# Side-chain swaps in a nanobody against a plasmid stabilization protein

The target is a plasmid stabilization protein from Alphaproteobacteria.

Target sequence: MIVAFSPRSARDLEALADYIARDNPQRALSFIAELRDACMGLAEFPDRFPLSRVGREGTRQRIFGQYAIIYRVEGQTVRILQVIHAARLA

Starting nanobody, numbered sequentially along the chain: QVQLVESGGGLVQAGGSLRLSCAASGRTAIRIIWGWFRQAPGKEREFVAAILWSNGRTYYADSVKGRFTISRDNAKNTVYLQMNSLKPEDTAVYYCAAVAFFPSSSGDLIFEVYWGQGTQVTVSS

Predicted structure:
């Protein structure tokens, strides 16, 4: 399976990198790299994480640190739709 | 499909200056953050400087603040590292790295991290 990113998720990642880098630029790069690995890992067993209340029916969520990766499985593609603060899922 | 090519390294005396360049070639990207890292022999790679592409904010390791300046040229798809007041401790291979998204045929984006091959900087006492 292929992991692809929506334009919204790329904007979310830009904002996240900026937010973290203001206080800890070295951690911003490491966290973005870790987050990418978590997203890419969804190519394997993508149905193992819960369905989400965010987005269309069939959208799933993976918690990573303080953030949630919001995604869908569409054919042979795992599409990353958003990256949001996990508190927004409560 | 995208290459990062560093240039500008070399041998310089302590107190001298060098300017490193990192040019990206290939397809157009949505750039997020570009930066410089360095690795001395037998040591772990360490962060040097970074620039956020969307707003131009810059960040530096404490060891280089006030001496090094990162900048960008959007038209040339290039970042620079101006290194002033060089010390022997700055001797290392300097790597450019970029975090970027690239368009795909589906209209989605591909998230990639790219590294250059490195350029040697040697500061003699």
């Amino acid at each position: 399976m292929i992991v692809a990113f929506s334009p919204r998720s790329a904007r979310d990642l830009e904002a996240l990198a900026d937010y973290i880098a203001r206080d800890n630029p070295q951690r911003a790069l490491s966290f973005i790299a870790e987050l990418r690995d978590a997203c890419m890992g969804l190519a394997e067993f993508p149905d193992r994480f819960p369905l989400s209340r965010v987005g269309r029916e069939g959208t799933r969520q993976r918690i990573f640190g303080q953030y949630a990766i919001i995604y869908r499985v569409e054919g042979q593609t795992v599409r990353i739709l958003q990256v949001i603060h996990a508190a927004r899922l409560a | 499909q995208v290459q990062l090519v560093e240039s500008g390294g070399g041998l310089v005396q302590a107190g001298g200056s060098l300017r490193l360049s990192c040019a990206a070639s290939g397809r157009t990207a949505i750039r997020i953050i570009w930066g410089w890292f360095r690795q001395a022999p037998g040591k772990e790679r360490e962060f040097v400087a970074a620039i956020l592409w969307s707003n131009g904010r810059t960040y530096y390791a404490d060891s280089v603040k006030g001496r090094f300046t990162i900048s960008r040229d959007n038209a040339k798809n290039t970042v620079y590292l101006q290194m002033n007041s060089l010390k022997p401790e700055d001797t290392a291979v300097y790597y450019c790295a970029a975090v970027a998204f690239f368009p795909s045929s589906s209209g989605d984006l591909i998230f990639e991290v790219y590294w250059g091959q490195g350029t040697q900087v040697t500061v003699s006492s």

Every structure and binding effect described here is a computational prediction, not a measurement.

## Around target F5 and L13

The starting nanobody is our first reference. In its CDR3, F111 rests against target F5, L13, I32 and R36, while V113 grazes R36. On a budget that covers only predicted improvements, does F111P/V113F qualify?

Prediction: It doesn't; binding falls sharply. No reliable pose emerges. Proline may distort the backbone that hydrogen-bonds to target R36, though either swap could be responsible.

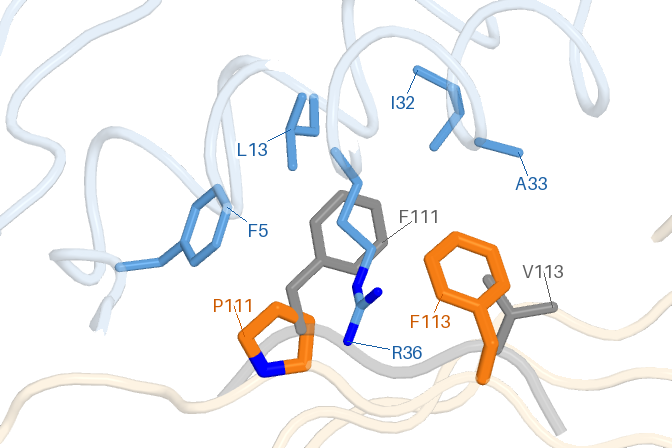
F111P/V113F near target F5, L13, I32 and R36, with old side chains gray, new ones orange and target residues blue. Only one of the repeated predictions is pictured each time, with dashes for its possible hydrogen bonds; the discussion ignores those that don't recur across predictions.

Does F111W alone, a larger ring against the same patch, give a tighter modelled hold?

Prediction: Seemingly not; the grip stays similar. Tryptophan keeps phenylalanine's contacts, including the backbone hydrogen bond, so the extra bulk appears tolerated but unnecessary.

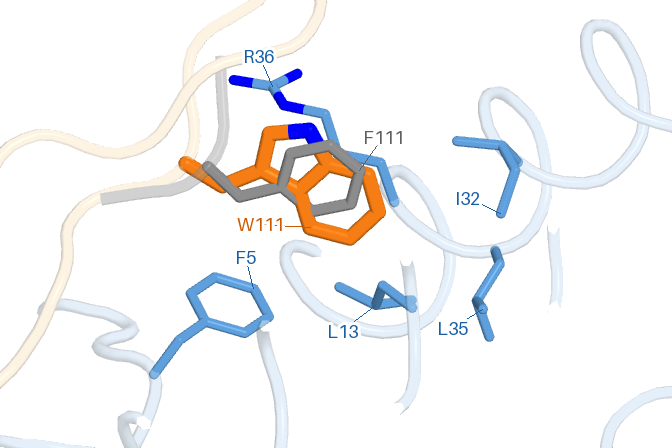
F111W among target F5, L13, I32 and R36.

CDR3's G107 only brushes target P7. If we introduce G107T, should we expect improvement?

Prediction: No, expect no meaningful change. Threonine merely skims target F5 and P7, probably burying too little surface to matter.

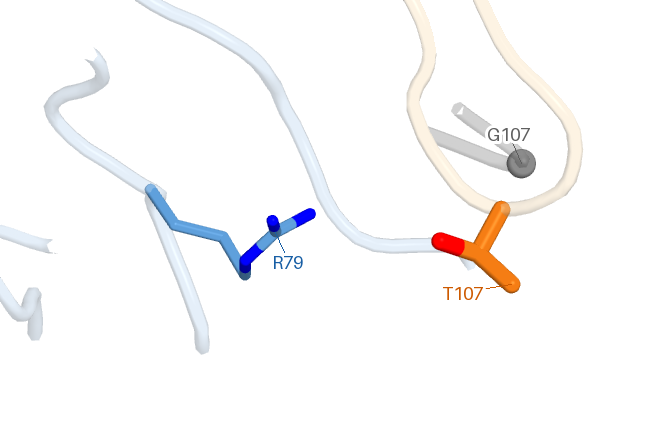
G107T shown with target R79.

CDR2's R57 forms a salt bridge with target D18 but lies near the target's positive R22. Does R57G/F111Y, which also adds a hydroxyl to the ring facing target F5, qualify as a predicted gain?

Prediction: It doesn't; binding drops steeply. The binder cannot be placed with confidence. Losing the bridge, burying a polar group, or both may be to blame.

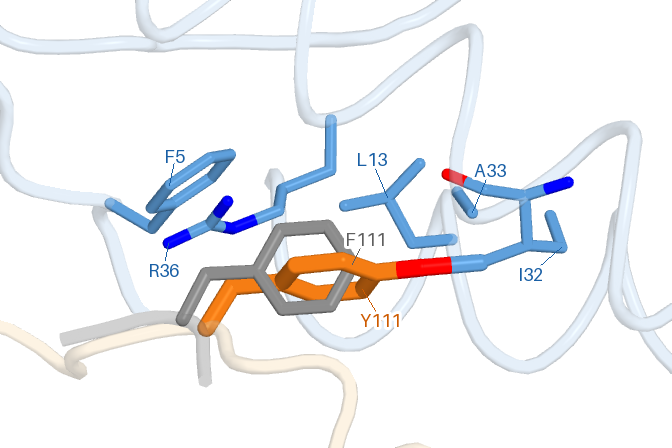
F111Y beside target F5, L13, I32 and R36.

In CDR3, F101 contacts target F5, A10 and L13, and D108 touches target A4 and pairs with R79. Is F101D/D108N expected to hold on more tightly?

Prediction: Seemingly not; its grip loosens. The pose is uncertain. A charge in a hydrophobic patch is a plausible cost, but neither swap is tested alone.

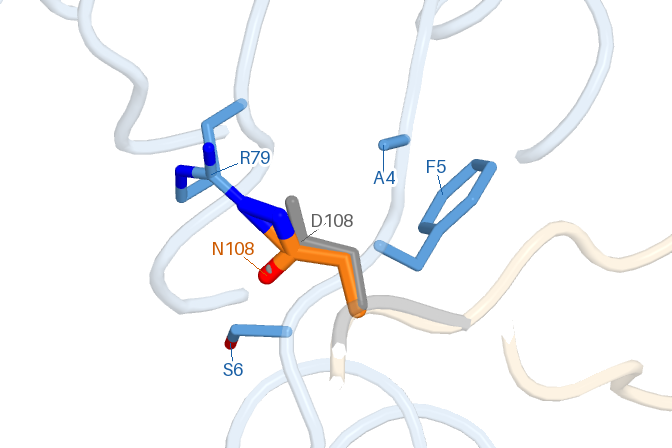
D108N near target A4, F5 and R79.

CDR2's Y59 lies across target A21, R22 and P25, while CDR3's L109 meets target F5 through its side chain and a backbone hydrogen bond. Should we expect Y59K/L109M to help?

Prediction: No, expect a decline. No convincing pose shows why, although lysine would bring positive charge near target R22.

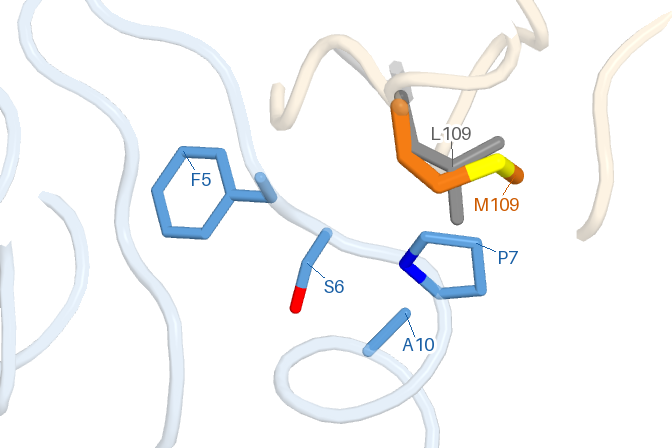
L109M beside target F5, P7 and A10.

Binder F101 and F111 both press on target F5 and L13. Does F101L/F111L earn a place in our budget?

Prediction: It does; binding goes up, and this variant becomes the reference. L101 touches target F5 and A10, L111 keeps target F5, L13 and R36, and binder I110 now meets target A4. Leucines may fit together more easily while keeping the patch covered, but the credit belongs to the pair.

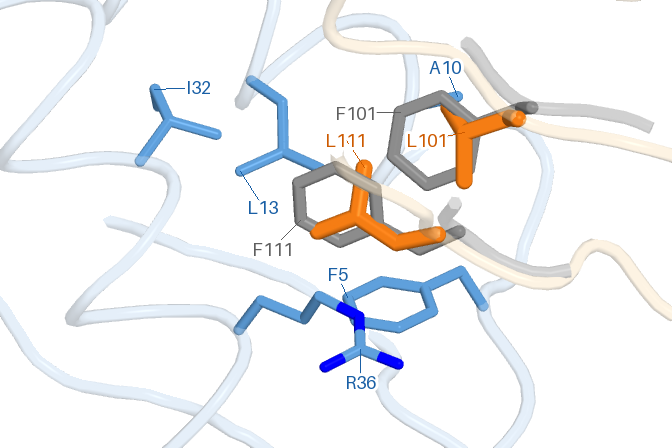
F101L/F111L against target F5, A10, L13, I32 and R36.

The binder's I32, in CDR1, touches target L13 and E14, and its L111 covers target F5 and L13. Does I32Y/L111N tighten the computed grip?

Prediction: Seemingly not; it loosens greatly. No dependable pose remains. Polar asparagine probably suits the patch poorly, and tyrosine may add crowding.

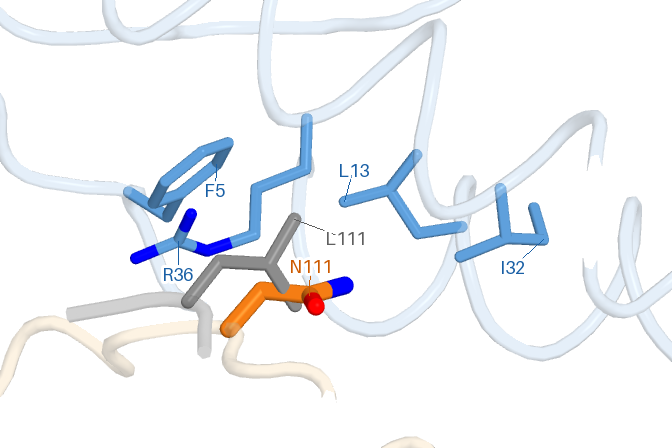
L111N among target F5, L13, I32 and R36.

## The strand and helix flanking CDR3

Binder V99 sits against the helix at target I32. Should we expect improvement from V99Y?

Prediction: No, expect a large decline. Tyrosine reaches target L29, I32 and A33 and hydrogen-bonds to the L29 backbone. However, binder L111 loses target L13, and binder V113 loses target A33. The ring seems to win its contacts by displacing its neighbors.

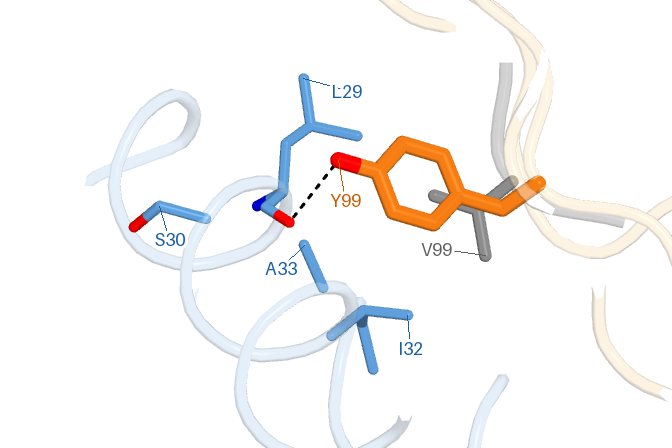
V99Y against target L29, I32 and A33.

Binder D108 still touches target A4 and forms a salt bridge with R79. Does D108I qualify as a predicted gain?

Prediction: It doesn't; binding goes down. Isoleucine keeps target A4, but the bridge disappears, as does binder I110's contact with A4. A branched side chain may sit awkwardly in this stretch of loop.

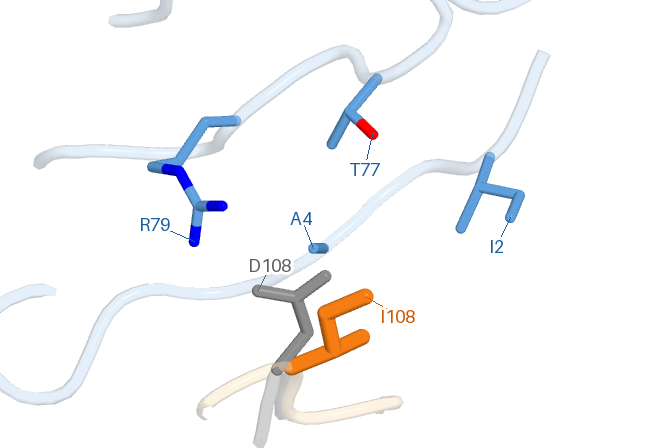
D108I near target I2, A4 and R79.

Binder I110 leans on A4 in the target's strand. Is I110W modelled to hold more tightly?

Prediction: Seemingly not; its grip weakens. Tryptophan contacts target I2 instead, perhaps because it cannot fit where isoleucine sits.

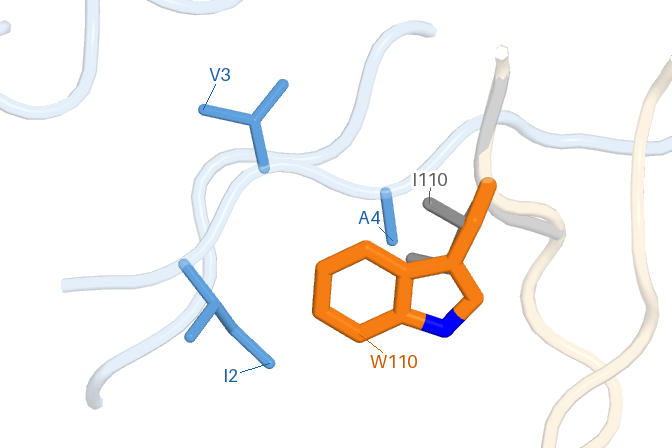
I110W alongside target I2, V3 and A4.

D108G removes the binder side chain that meets target A4 and R79. Should we expect a better binder?

Prediction: Yes, improvement expected, and this variant is the new reference. Glycine only grazes target A4, F5 and R79, and binder I110 leaves A4. The contacts don't explain the gain. Backbone freedom may be worth more here than the salt bridge.

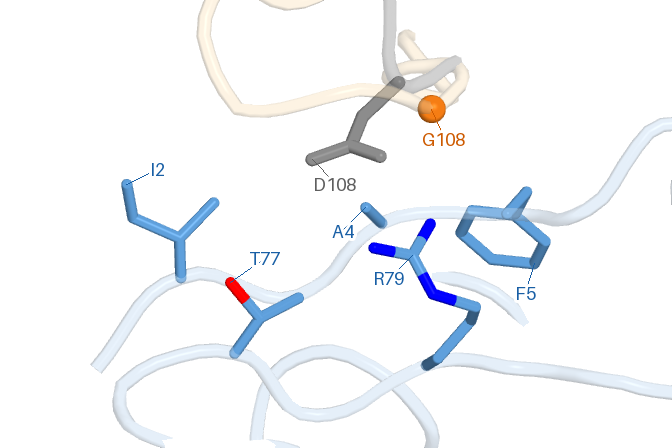
D108G near target A4, F5 and R79.

Binder G108 makes little contact, whereas L111 now nestles against target F5, L13, I32 and R36. Is G108I/L111I worth our budget?

Prediction: It isn't; binding falls a long way. I108 touches target A4, but I111 misses target I32 and binder L101 loses target F5. Branching close to the backbone may hinder either position, consistent with the earlier D108I result.

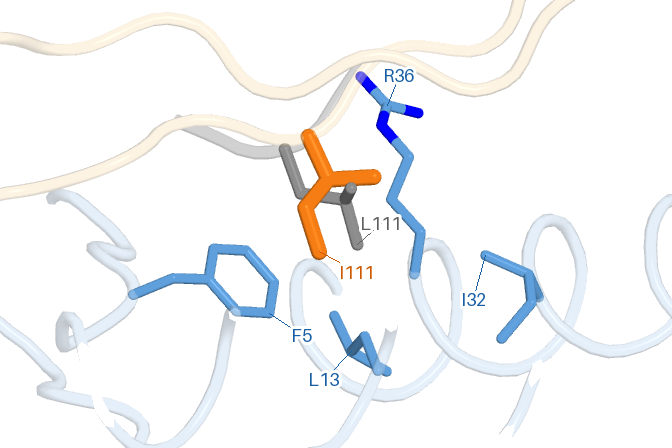
L111I among target F5, L13, I32 and R36.

## Along the target's helices

CDR3's E112 forms a salt bridge with target R36. Does E112D strengthen the predicted hold?

Prediction: Seemingly not; the grip loosens. The bridge survives, so the contacts offer no clear explanation. The shorter aspartate may reach its partner less comfortably.

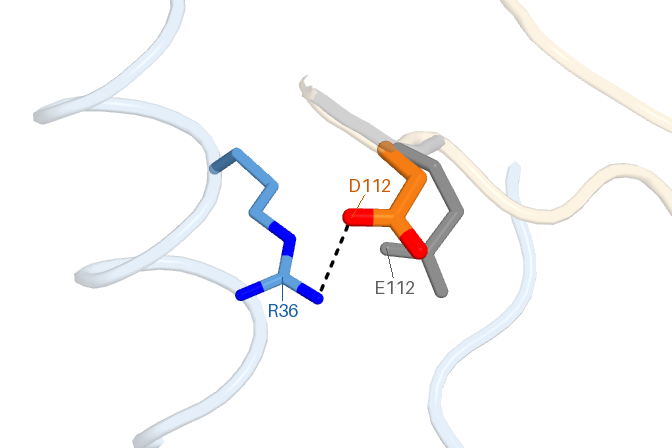
E112D beside target R36.

Binder Y59 covers target A21, R22 and P25, and binder L109 lies against target F5. If we introduce Y59D/L109A, should we expect improvement?

Prediction: No, expect a steep decline. The binder's placement becomes unreliable. Both swaps remove packing surface, and aspartate may also be repelled by target D18.

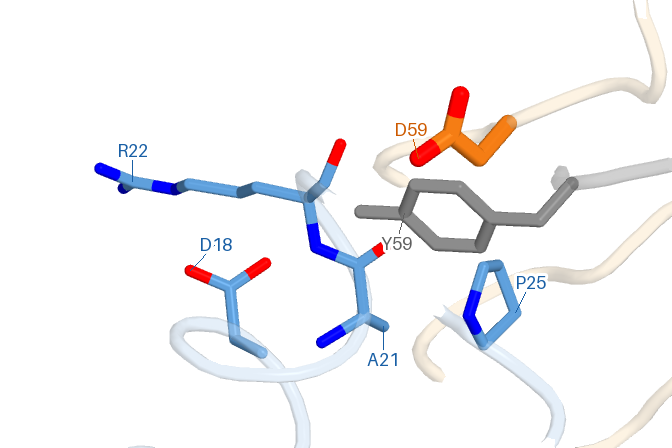
Y59D near target D18, A21, R22 and P25.

In the current reference, binder V99 touches target L29. Does V99A qualify as a computed improvement?

Prediction: It qualifies; binding rises, and the swap joins the reference. Binder A99 and V113 both settle against target I32. Together with the tyrosine result, this suggests that a small residue lets CDR3 sit better against the helix.

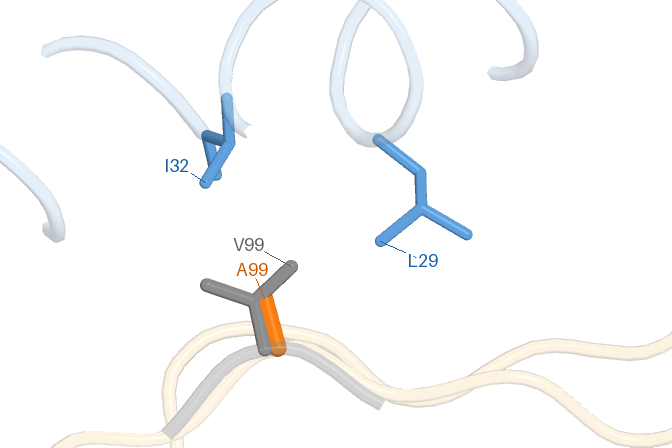
V99A beside target L29 and I32.

In CDR3, A97 scarcely reaches target L29, while L101 contacts target F5, A10 and L13. Is A97Y/L101A expected to grip more tightly?

Prediction: Seemingly not; its grip is far looser. Tyrosine touches target L29 and hydrogen-bonds to its backbone, but A101 makes no lasting contact, and binder A99 and L111 both lose target I32. Crowding at one site and a gap at the other may each contribute.

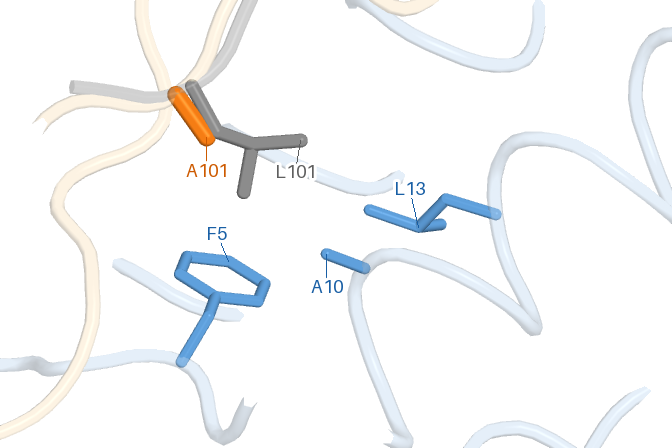
L101A near target F5, A10 and L13.

CDR2's N55 brushes target D18, and CDR3's A100 has no steady partner on the target. Should we expect N55S/A100G to improve the binder?

Prediction: Yes, improvement expected, and both swaps are kept. S55 makes hydrogen bonds to target E14, one involving backbone, while G100 still has no steady contact. In CDR1, I30 gains target P7 and A10, and I33 gains target A17, although binder L111 loses its hydrogen bond to target R36. The new bonds, a more flexible CDR3, or both could explain the gain.

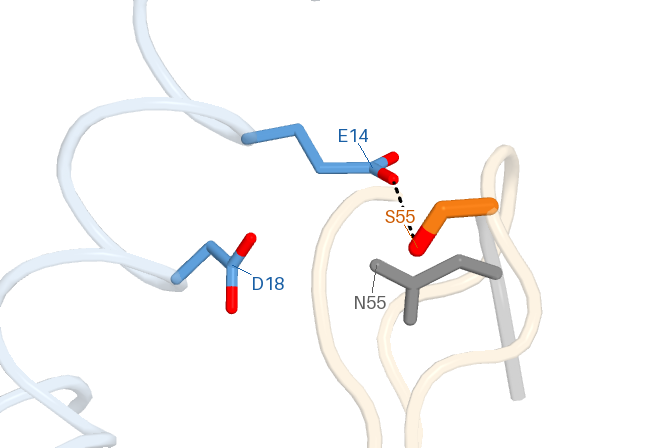
N55S beside target E14 and D18.

## The whole interface

The best design carries N55S/V99A/A100G/F101L/D108G/F111L. It is predicted to bind far better than the start, with a confidently modelled interface.

Final sequence: QVQLVESGGGLVQAGGSLRLSCAASGRTAIRIIWGWFRQAPGKEREFVAAILWSSGRTYYADSVKGRFTISRDNAKNTVYLQMNSLKPEDTAVYYCAAAGLFPSSSGGLILEVYWGQGTQVTVSS

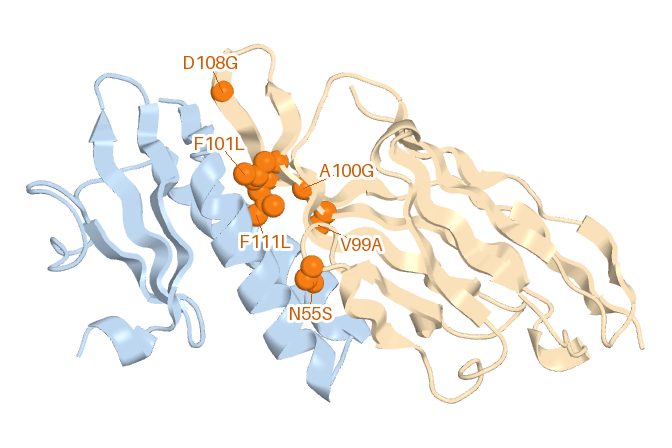
The final complex, with the target pale blue, the binder pale orange and side chains that differ from the start as orange spheres.

The predictions favor hydrophobic side chains at binder positions 101, 109 and 111, covering the patch around target F5, A10 and L13. Leucine serves at all three. Variants with a polar residue, alanine or proline at these sites fare worse, though each also carries a second swap.

Nearby, the predictions favor small binder residues: alanine at 99 and glycine at 108, even at the price of a salt bridge. They argue against tyrosine at 99, isoleucine at 108 and tryptophan at 110.

Along the helices, the favored design keeps glutamate rather than aspartate at 112 for target R36, arginine at 57 for target D18, and tyrosine at 59 across target A21, R22 and P25. Serine at 55, introduced together with glycine at 100, bonds to target E14. Throughout, the predictions discourage bulk that wins a local contact while pulling neighboring residues off the target.